Designing a minibinder against a YbjN domain-containing protein

The target was a YbjN domain-containing protein from Myxococcia.

Target sequence: MKSREDIQAYLIRSGLPHQEVDAETWLVRVEAGVEAVVVHIHDPVVIVRADVGPVPQKDREAFFADLLRRNAAELVHCSYGISGDKIVLSGAMPLENLDYNEFVSTLDDMAIALDRTAGDAAKKA

Starting binder sequence: SKTEFKEAKSAFESLADWASQEDLPLDKQKAALNYMEGLLEEMRENASSEDDKEELKEAEEEYEELKEKYERREKEEEARAEENQ

Co-folded model of the target and the binder:
């Protein structure tokens, strides 16, 4: 079972800027831009989660259908969702046997998705 | 700088989303709020355009709502603890 020390080592090895929020929570900067992802250990999983932007007020059906299609066709380790009035991007990885490549691949998927949706779901509406 | 504002805002919004979860333990919610307060200071220092200032105002309002929620939960936990002593 991977520990907080293992996750910290993965973050250091990745070269991604990161800051500790608490002993089991990090704020991680992903390479697609200025975007930040919350990485949280909630045994038995590691959760990754990021704000994408507000739920749009107009043309919501087309917008949601597009995100659902992206979930099915383009994303492997994460998915879009709705949390309150926000669009979020989230994923979870089992701590058991979590290796570096799985950890980084999930963050890479987050970065790509966040870069693409910055203009689609963000304050530009 | 504009880059510093955007970086702080992105981190703020992702932590705000994370901190708003219903079942988040109080100590983790508190840690997130403390970190978010620092991010608000960074946004204030780097807000230059009218759009930046409007985004800062919205972030400050969001922070206050979460802080009020945290304080209410903290009081409820204290009341429960007193009843069970």

All structures and binding outcomes described here came from computation, and none was measured.

The first candidate, E13D+D17L+K28H, was predicted to boost binding and became the running best. On the binder's first helix, Asp17 had formed a salt bridge with target Arg49, whereas Leu17 packed against Arg49, Ala50 and Val88. Nearby, Asp13 lost the bridge to target Lys86 and stayed beside the like-charged Asp51. On the second helix, His28 replaced lysine's bridges to target Asp22 and Glu24 with a hydrogen bond to Asp22. Covering nonpolar surface plausibly outweighed the lost charge pairs, though no change was tested alone.

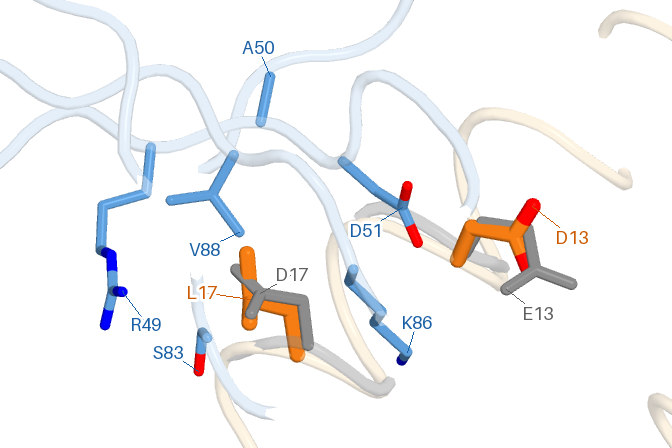
D17L and E13D near target Arg49, Asp51, Lys86 and Val88, with old side chains gray, new ones orange and target residues blue. Throughout, dashed lines are the polar contacts of just the one model drawn; some don't hold up in repeat predictions, and the text doesn't count them.

S10V+W18Y+Y35H left predicted binding about the same and was not kept. Binder Val10, on the first helix, gave up serine's hydrogen bonds to target Glu35 and Ala36 but packed on Glu35. Tyr18, along the same helix, still covered target Val38 and His40 and added a hydrogen bond to Thr25. On the second helix, His35 traded packing on target Gln19 and Leu27 for a bond to the Glu20 backbone. These exchanges may have balanced out.

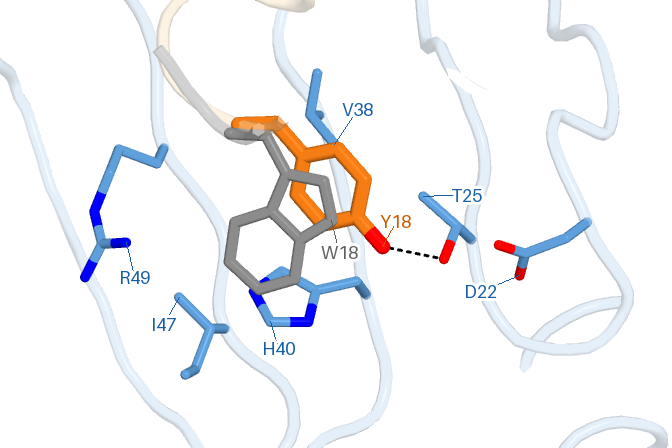
W18Y beside target Thr25, Val38 and His40.

K6L+H28T+A31Y brought a large predicted loss. Binder position 6, on the first helix, only grazed target Val34 with either side chain. Thr28 kept the hydrogen bond to target Asp22 but lost histidine's packing on Asp22 and His40. Tyr31, on the second helix, met target Val21 and Asp22 just as alanine had. Lost packing or crowding by the ring could have been responsible.

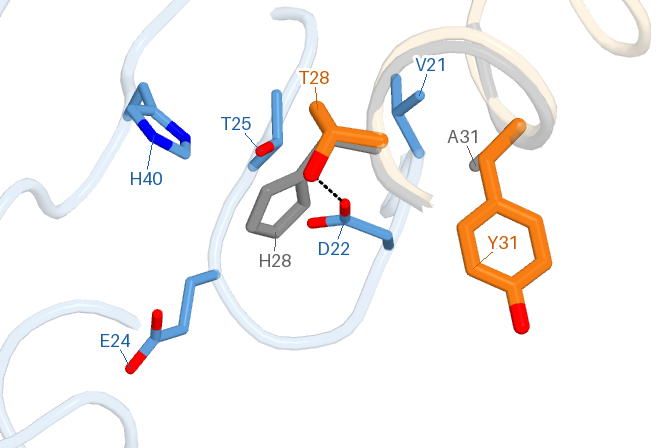
H28T and A31Y facing target Val21, Asp22 and His40.

E7R+L15H+L17I, all on the first helix, was computed to be strongly unfavorable. The binder could not be placed reliably, so only the old contacts offered clues. Its Leu15 had rested on target Val21, Leu27 and Val38, a greasy patch probably ill suited to polar histidine. Arg7 may also have been repelled by target Arg29, and isoleucine branches closer to the backbone than the Leu17 it replaced.

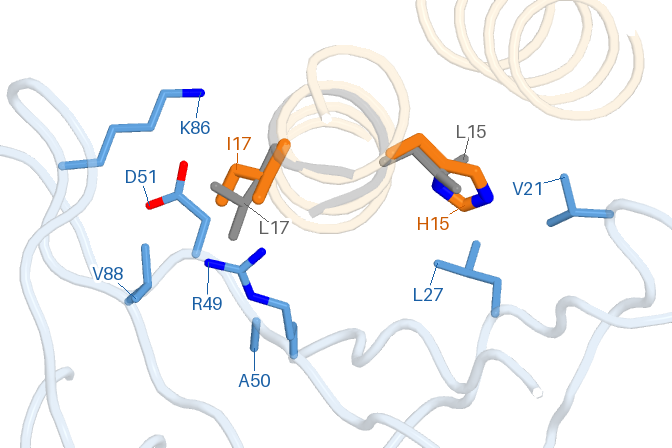
L15H and L17I overlaid on the earlier design's pose, near target Val21, Leu27, Arg49 and Val88.

S10V+A11F+A31R was also predicted to diminish binding sharply, and its position on the target was uncertain. Val10 had been tolerated earlier, which shifted suspicion to the binder's alanines. Ala11, on the first helix, had sat against target Leu27, and Ala31 against Val21 and Asp22. Where a methyl group already reaches the target, a much larger side chain may hold the helix away.

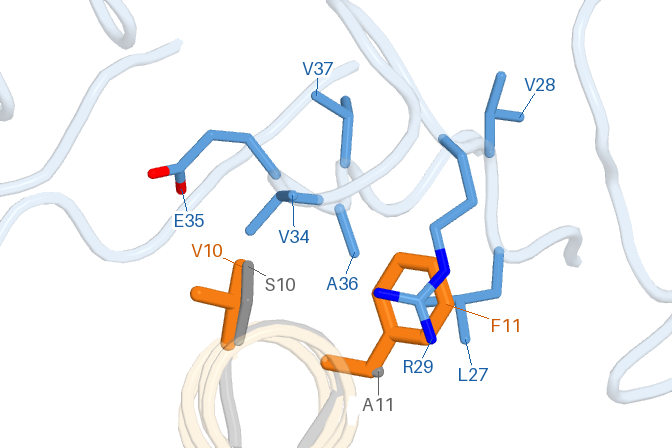
S10V and A11F overlaid on the earlier design's pose, near target Leu27, Glu35 and Ala36.

A11Q+L15T+W18Y gave another large predicted loss, with no dependable model of the complex. Binder Tyr18 had appeared before without evident harm. The likelier causes were Gln11, which put a longer, polar group where alanine had met target Leu27, and Thr15, which offered less nonpolar surface than leucine to target Val21, Leu27 and Val38.

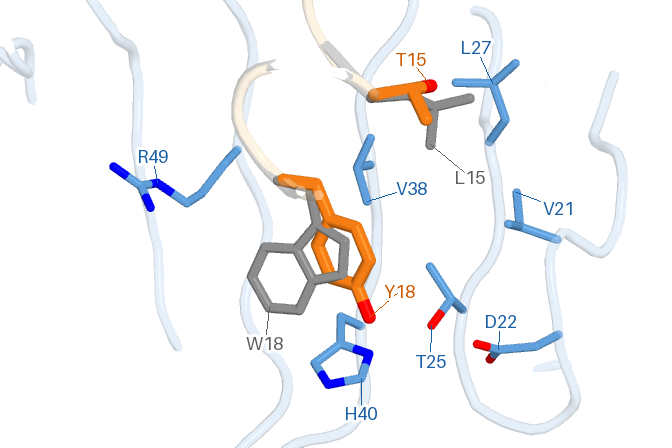
W18Y and L15T overlaid on the earlier design's pose, near target Val21, Leu27, Val38 and His40.

With K6E+E7D+A11G, predicted binding hardly moved, and the running best stood. Binder Glu6 remained at the fringe of target Val34. Asp7 kept the bond from its own backbone to target Arg29 and added one to the Val34 backbone. Gly11 only brushed target Leu27, suggesting that this position tolerated shrinking more readily than growing.

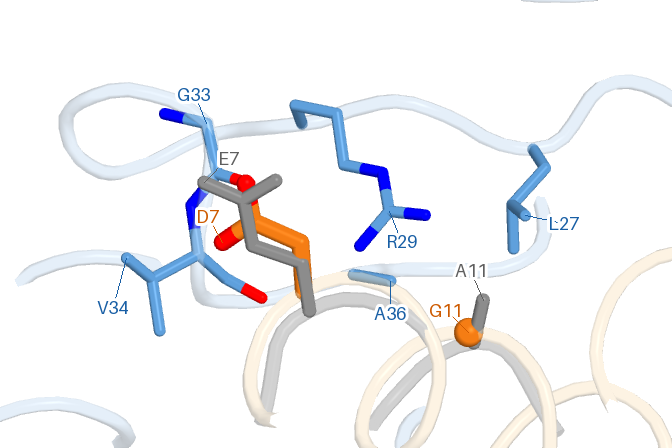
E7D and A11G near target Leu27, Arg29 and Val34.

D13N+W18L+E71K produced a predicted gain and became the new running best. Binder Asn13 hydrogen-bonded to target Asp51, replacing a pairing of like charges with a similarly shaped neutral donor. Leu18 packed on target Val38 and His40 as tryptophan had, while Lys71, on the third helix, made no lasting contact. Binder Leu17 also gained packing on target Asp51 and Lys86, and the loop residue Leu24 reached His40. Relieved repulsion and a closer fit could both have contributed.

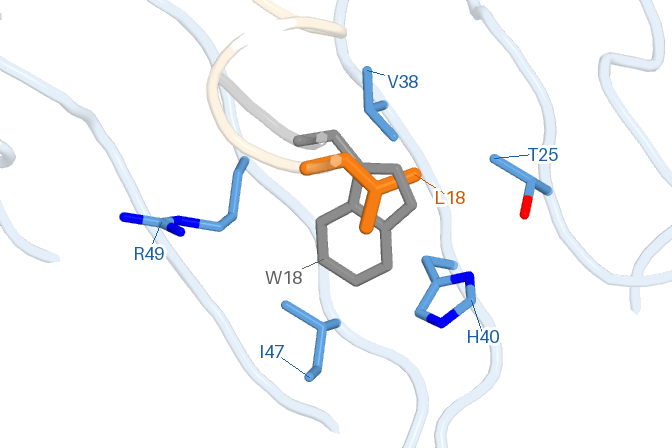
W18L beside target Val38 and His40.

K6R+S14A+E74N was computed to be roughly neutral and was set aside. Binder Arg6 now packed on target Val34, and Asn74, on the third helix, had no steady partner. On the first helix, Ala14 lost serine's hydrogen bonds to the backbone of target Ala36 and Asp51. It packed on Val38 instead, while binder Leu15 lost that contact.

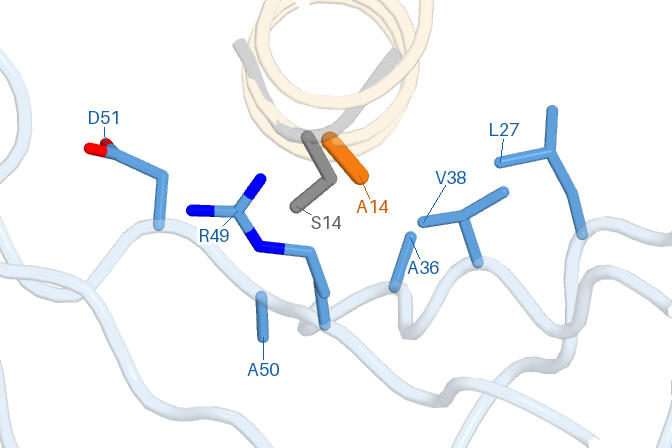
S14A among target Ala36, Val38 and Asp51.

T3R+S14A+E82G likewise made no clear difference to predicted binding. Binder positions 3 and 82, near opposite ends of the chain, had no steady target contact before or after. Ala14 again exchanged hydrogen bonds for packing on target Val38. The repeated result suggested that serine's hydroxyl was dispensable when the replacement was small.

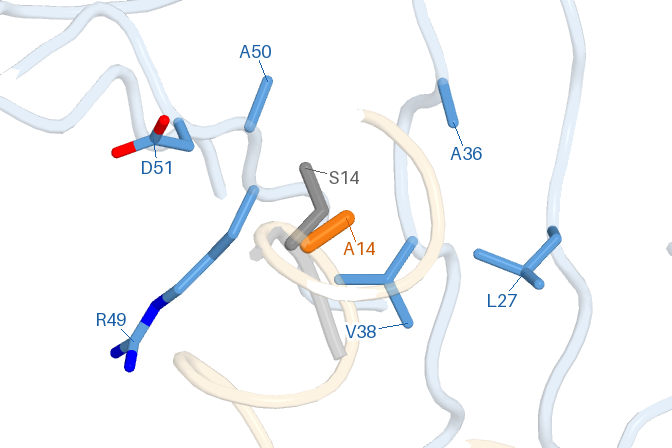
S14A near target Leu27, Ala36, Val38 and Asp51.

Predicted binding stayed level with T3R+E7M+S49T, so it was not adopted. This time binder Arg3 bonded to the backbone of target Ala32 and packed on Val34. Met7 retained its backbone bond to target Arg29 and added packing on Arg29 and Val34, while Thr49, in a binder loop, made no lasting contact. Extra contacts around this target loop apparently counted for little.

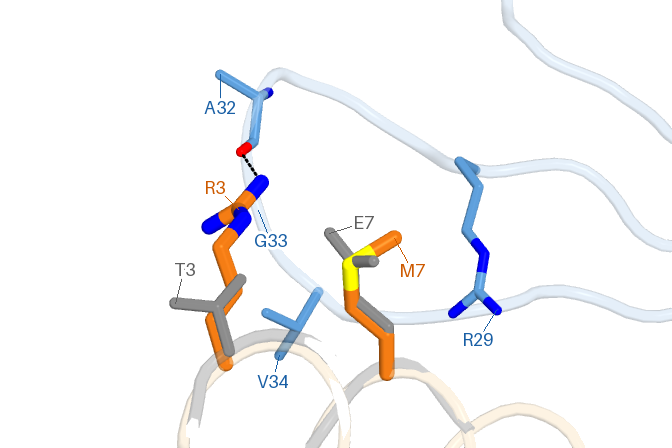
E7M and T3R beside target Arg29, Ala32 and Val34.

S10N+L18V+E62F was predicted to diminish binding. Binder Asn10 swapped serine's bond to the target Ala36 backbone for bonds to Val34 and Glu35. The shorter Val18 still touched target Val38 and His40, but Phe62, on the third helix, lost glutamate's salt bridge to target Lys86. Packing of binder Leu15 on Leu27, Leu17 on Lys86 and Leu24 on His40 also disappeared. The missing bridge or a looser fit could explain the loss.

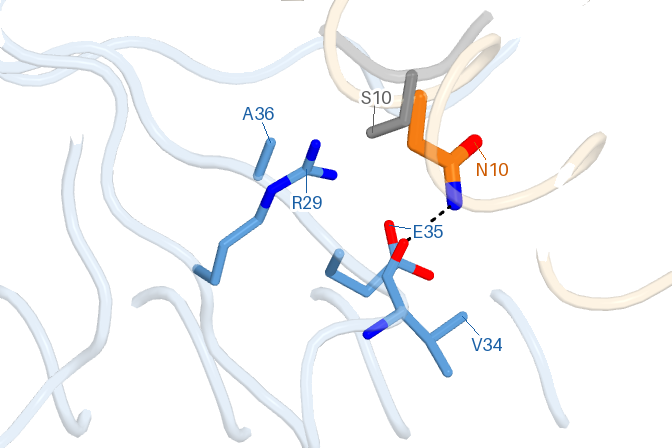
S10N near target Val34, Glu35 and Ala36.

N13E+A32R+Y35W was computed to be highly unfavorable. Binder Glu13 put negative charge back beside target Asp51, although it also bridged to Lys86. On the second helix, Arg32 only skimmed target Val21, as alanine had, and Trp35 added Gln19 to tyrosine's contacts with Val21 and Leu27. The binder's Gln21 lost a hydrogen bond to target Arg49, and some leucine packing went too. These contacts did not readily explain so large a loss.

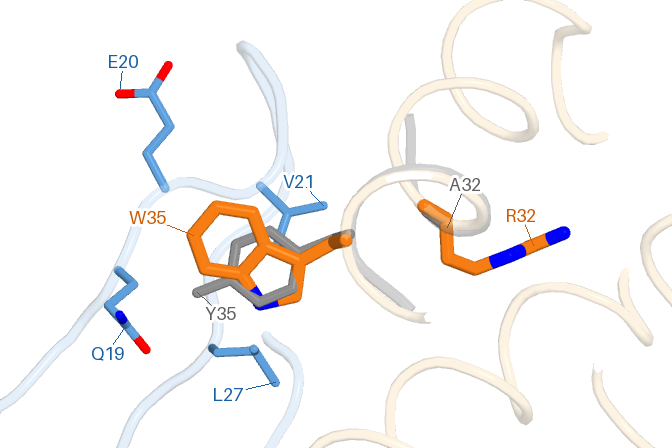
Y35W and A32R near target Gln19, Val21 and Leu27.

For N13H+S14W+H28R, the predicted loss was again large, and no trustworthy binding arrangement emerged. The changes replaced the binder residues that had hydrogen-bonded to target Asp51, Ala36, Asp22 and Glu24. Trp14 was a natural suspect, because serine had sat right against the target backbone, where alanine fitted but a bulky ring probably could not.

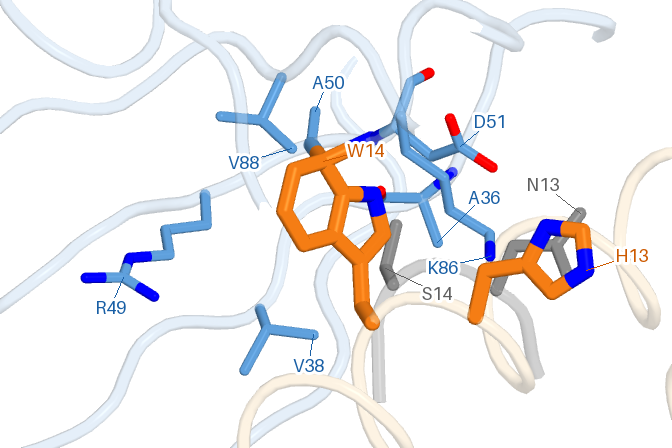
S14W and N13H overlaid on the earlier design's pose, near target Ala36, Val38 and Asp51.

E7Y+N13E+H28R came out about even with the running best in predicted binding and did not replace it. Binder Tyr7 spread over target Arg29 and the stretch from Gly33 to Ala36. Glu13 again lay by target Asp51 and bridged to Lys86. Arg28 formed salt bridges with target Asp22 and Glu24, but binder Leu18 lost Val38 and Leu24 lost His40. Neither Glu13 nor Arg28 was therefore necessarily damaging, which pointed to their companion changes in the earlier losses.

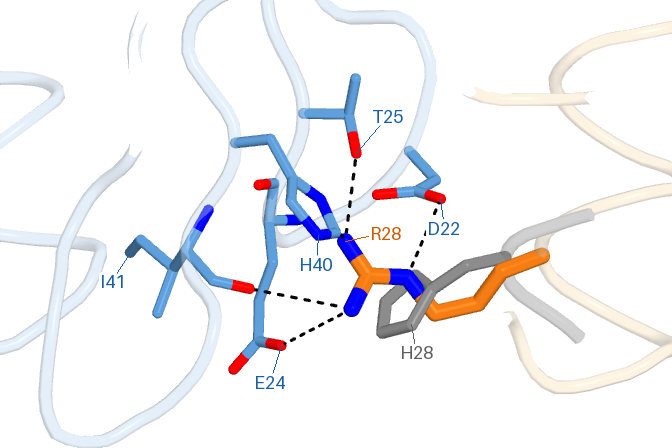
H28R near target Asp22, Glu24, Thr25 and His40.

S10T+L17F+A31V was predicted to diminish binding greatly, leaving the binder's placement unresolved. Its Leu17 had fitted among target Ala50, Asp51, Lys86 and Val88, where a rigid ring might not. Thr10 and Val31 added branched bulk where serine had met target Ala36 and alanine had met Asp22. The effects could not be separated.

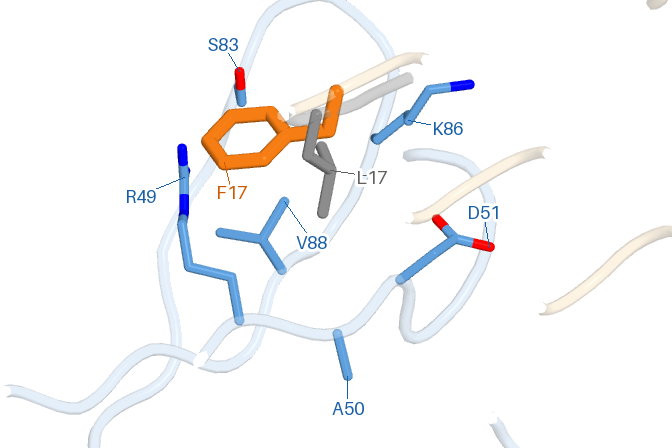
L17F overlaid on the earlier design's pose, near target Ala50, Asp51, Lys86 and Val88.

The best design overall came from the eighth candidate and carried E13N+D17L+W18L+K28H+E71K relative to the start. Its predicted binding was far better than that of the starting binder, and its interface was modelled with confidence.

Final binder sequence: SKTEFKEAKSAFNSLALLASQEDLPLDHQKAALNYMEGLLEEMRENASSEDDKEELKEAEEEYEELKEKYKRREKEEEARAEENQ

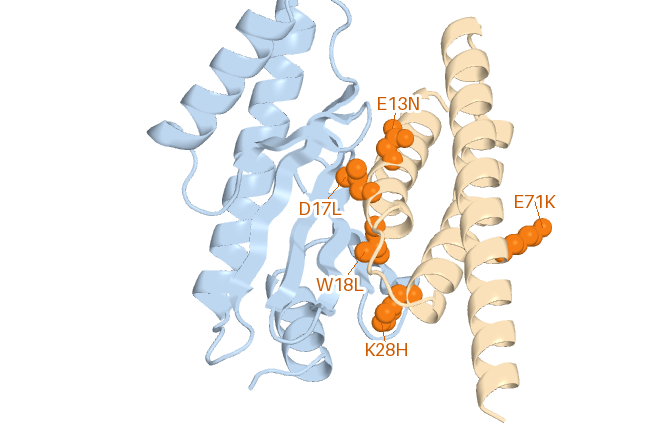
The whole final complex, with the target pale blue, the binder pale orange and side chains that differ from the start as orange spheres.

The predictions favored a binder that laid moderately sized nonpolar side chains across the target's strands. That meant Leu15 on target Val21, Leu27 and Val38, Leu17 by Ala50 and Val88, and Leu18 on Val38 and His40, although aromatic residues were also accommodated at 18. Binder Tyr35 added cover over Val21 and Leu27. Around this core, the favored polar partners were Asn13 for target Asp51, His28 for Asp22 and Glu24, Gln21 for Arg49, and Glu62 for Lys86.

Small residues were favored at binder positions 11, 14 and 31. Every candidate that enlarged one of them suffered a large predicted loss, as did those with a polar residue at 15 or with isoleucine or phenylalanine at 17. These are the changes the predictions advise avoiding, with the caution that each came alongside others. Adding contacts around target Val34, or adding salt bridges while giving up packing, brought no predicted gain.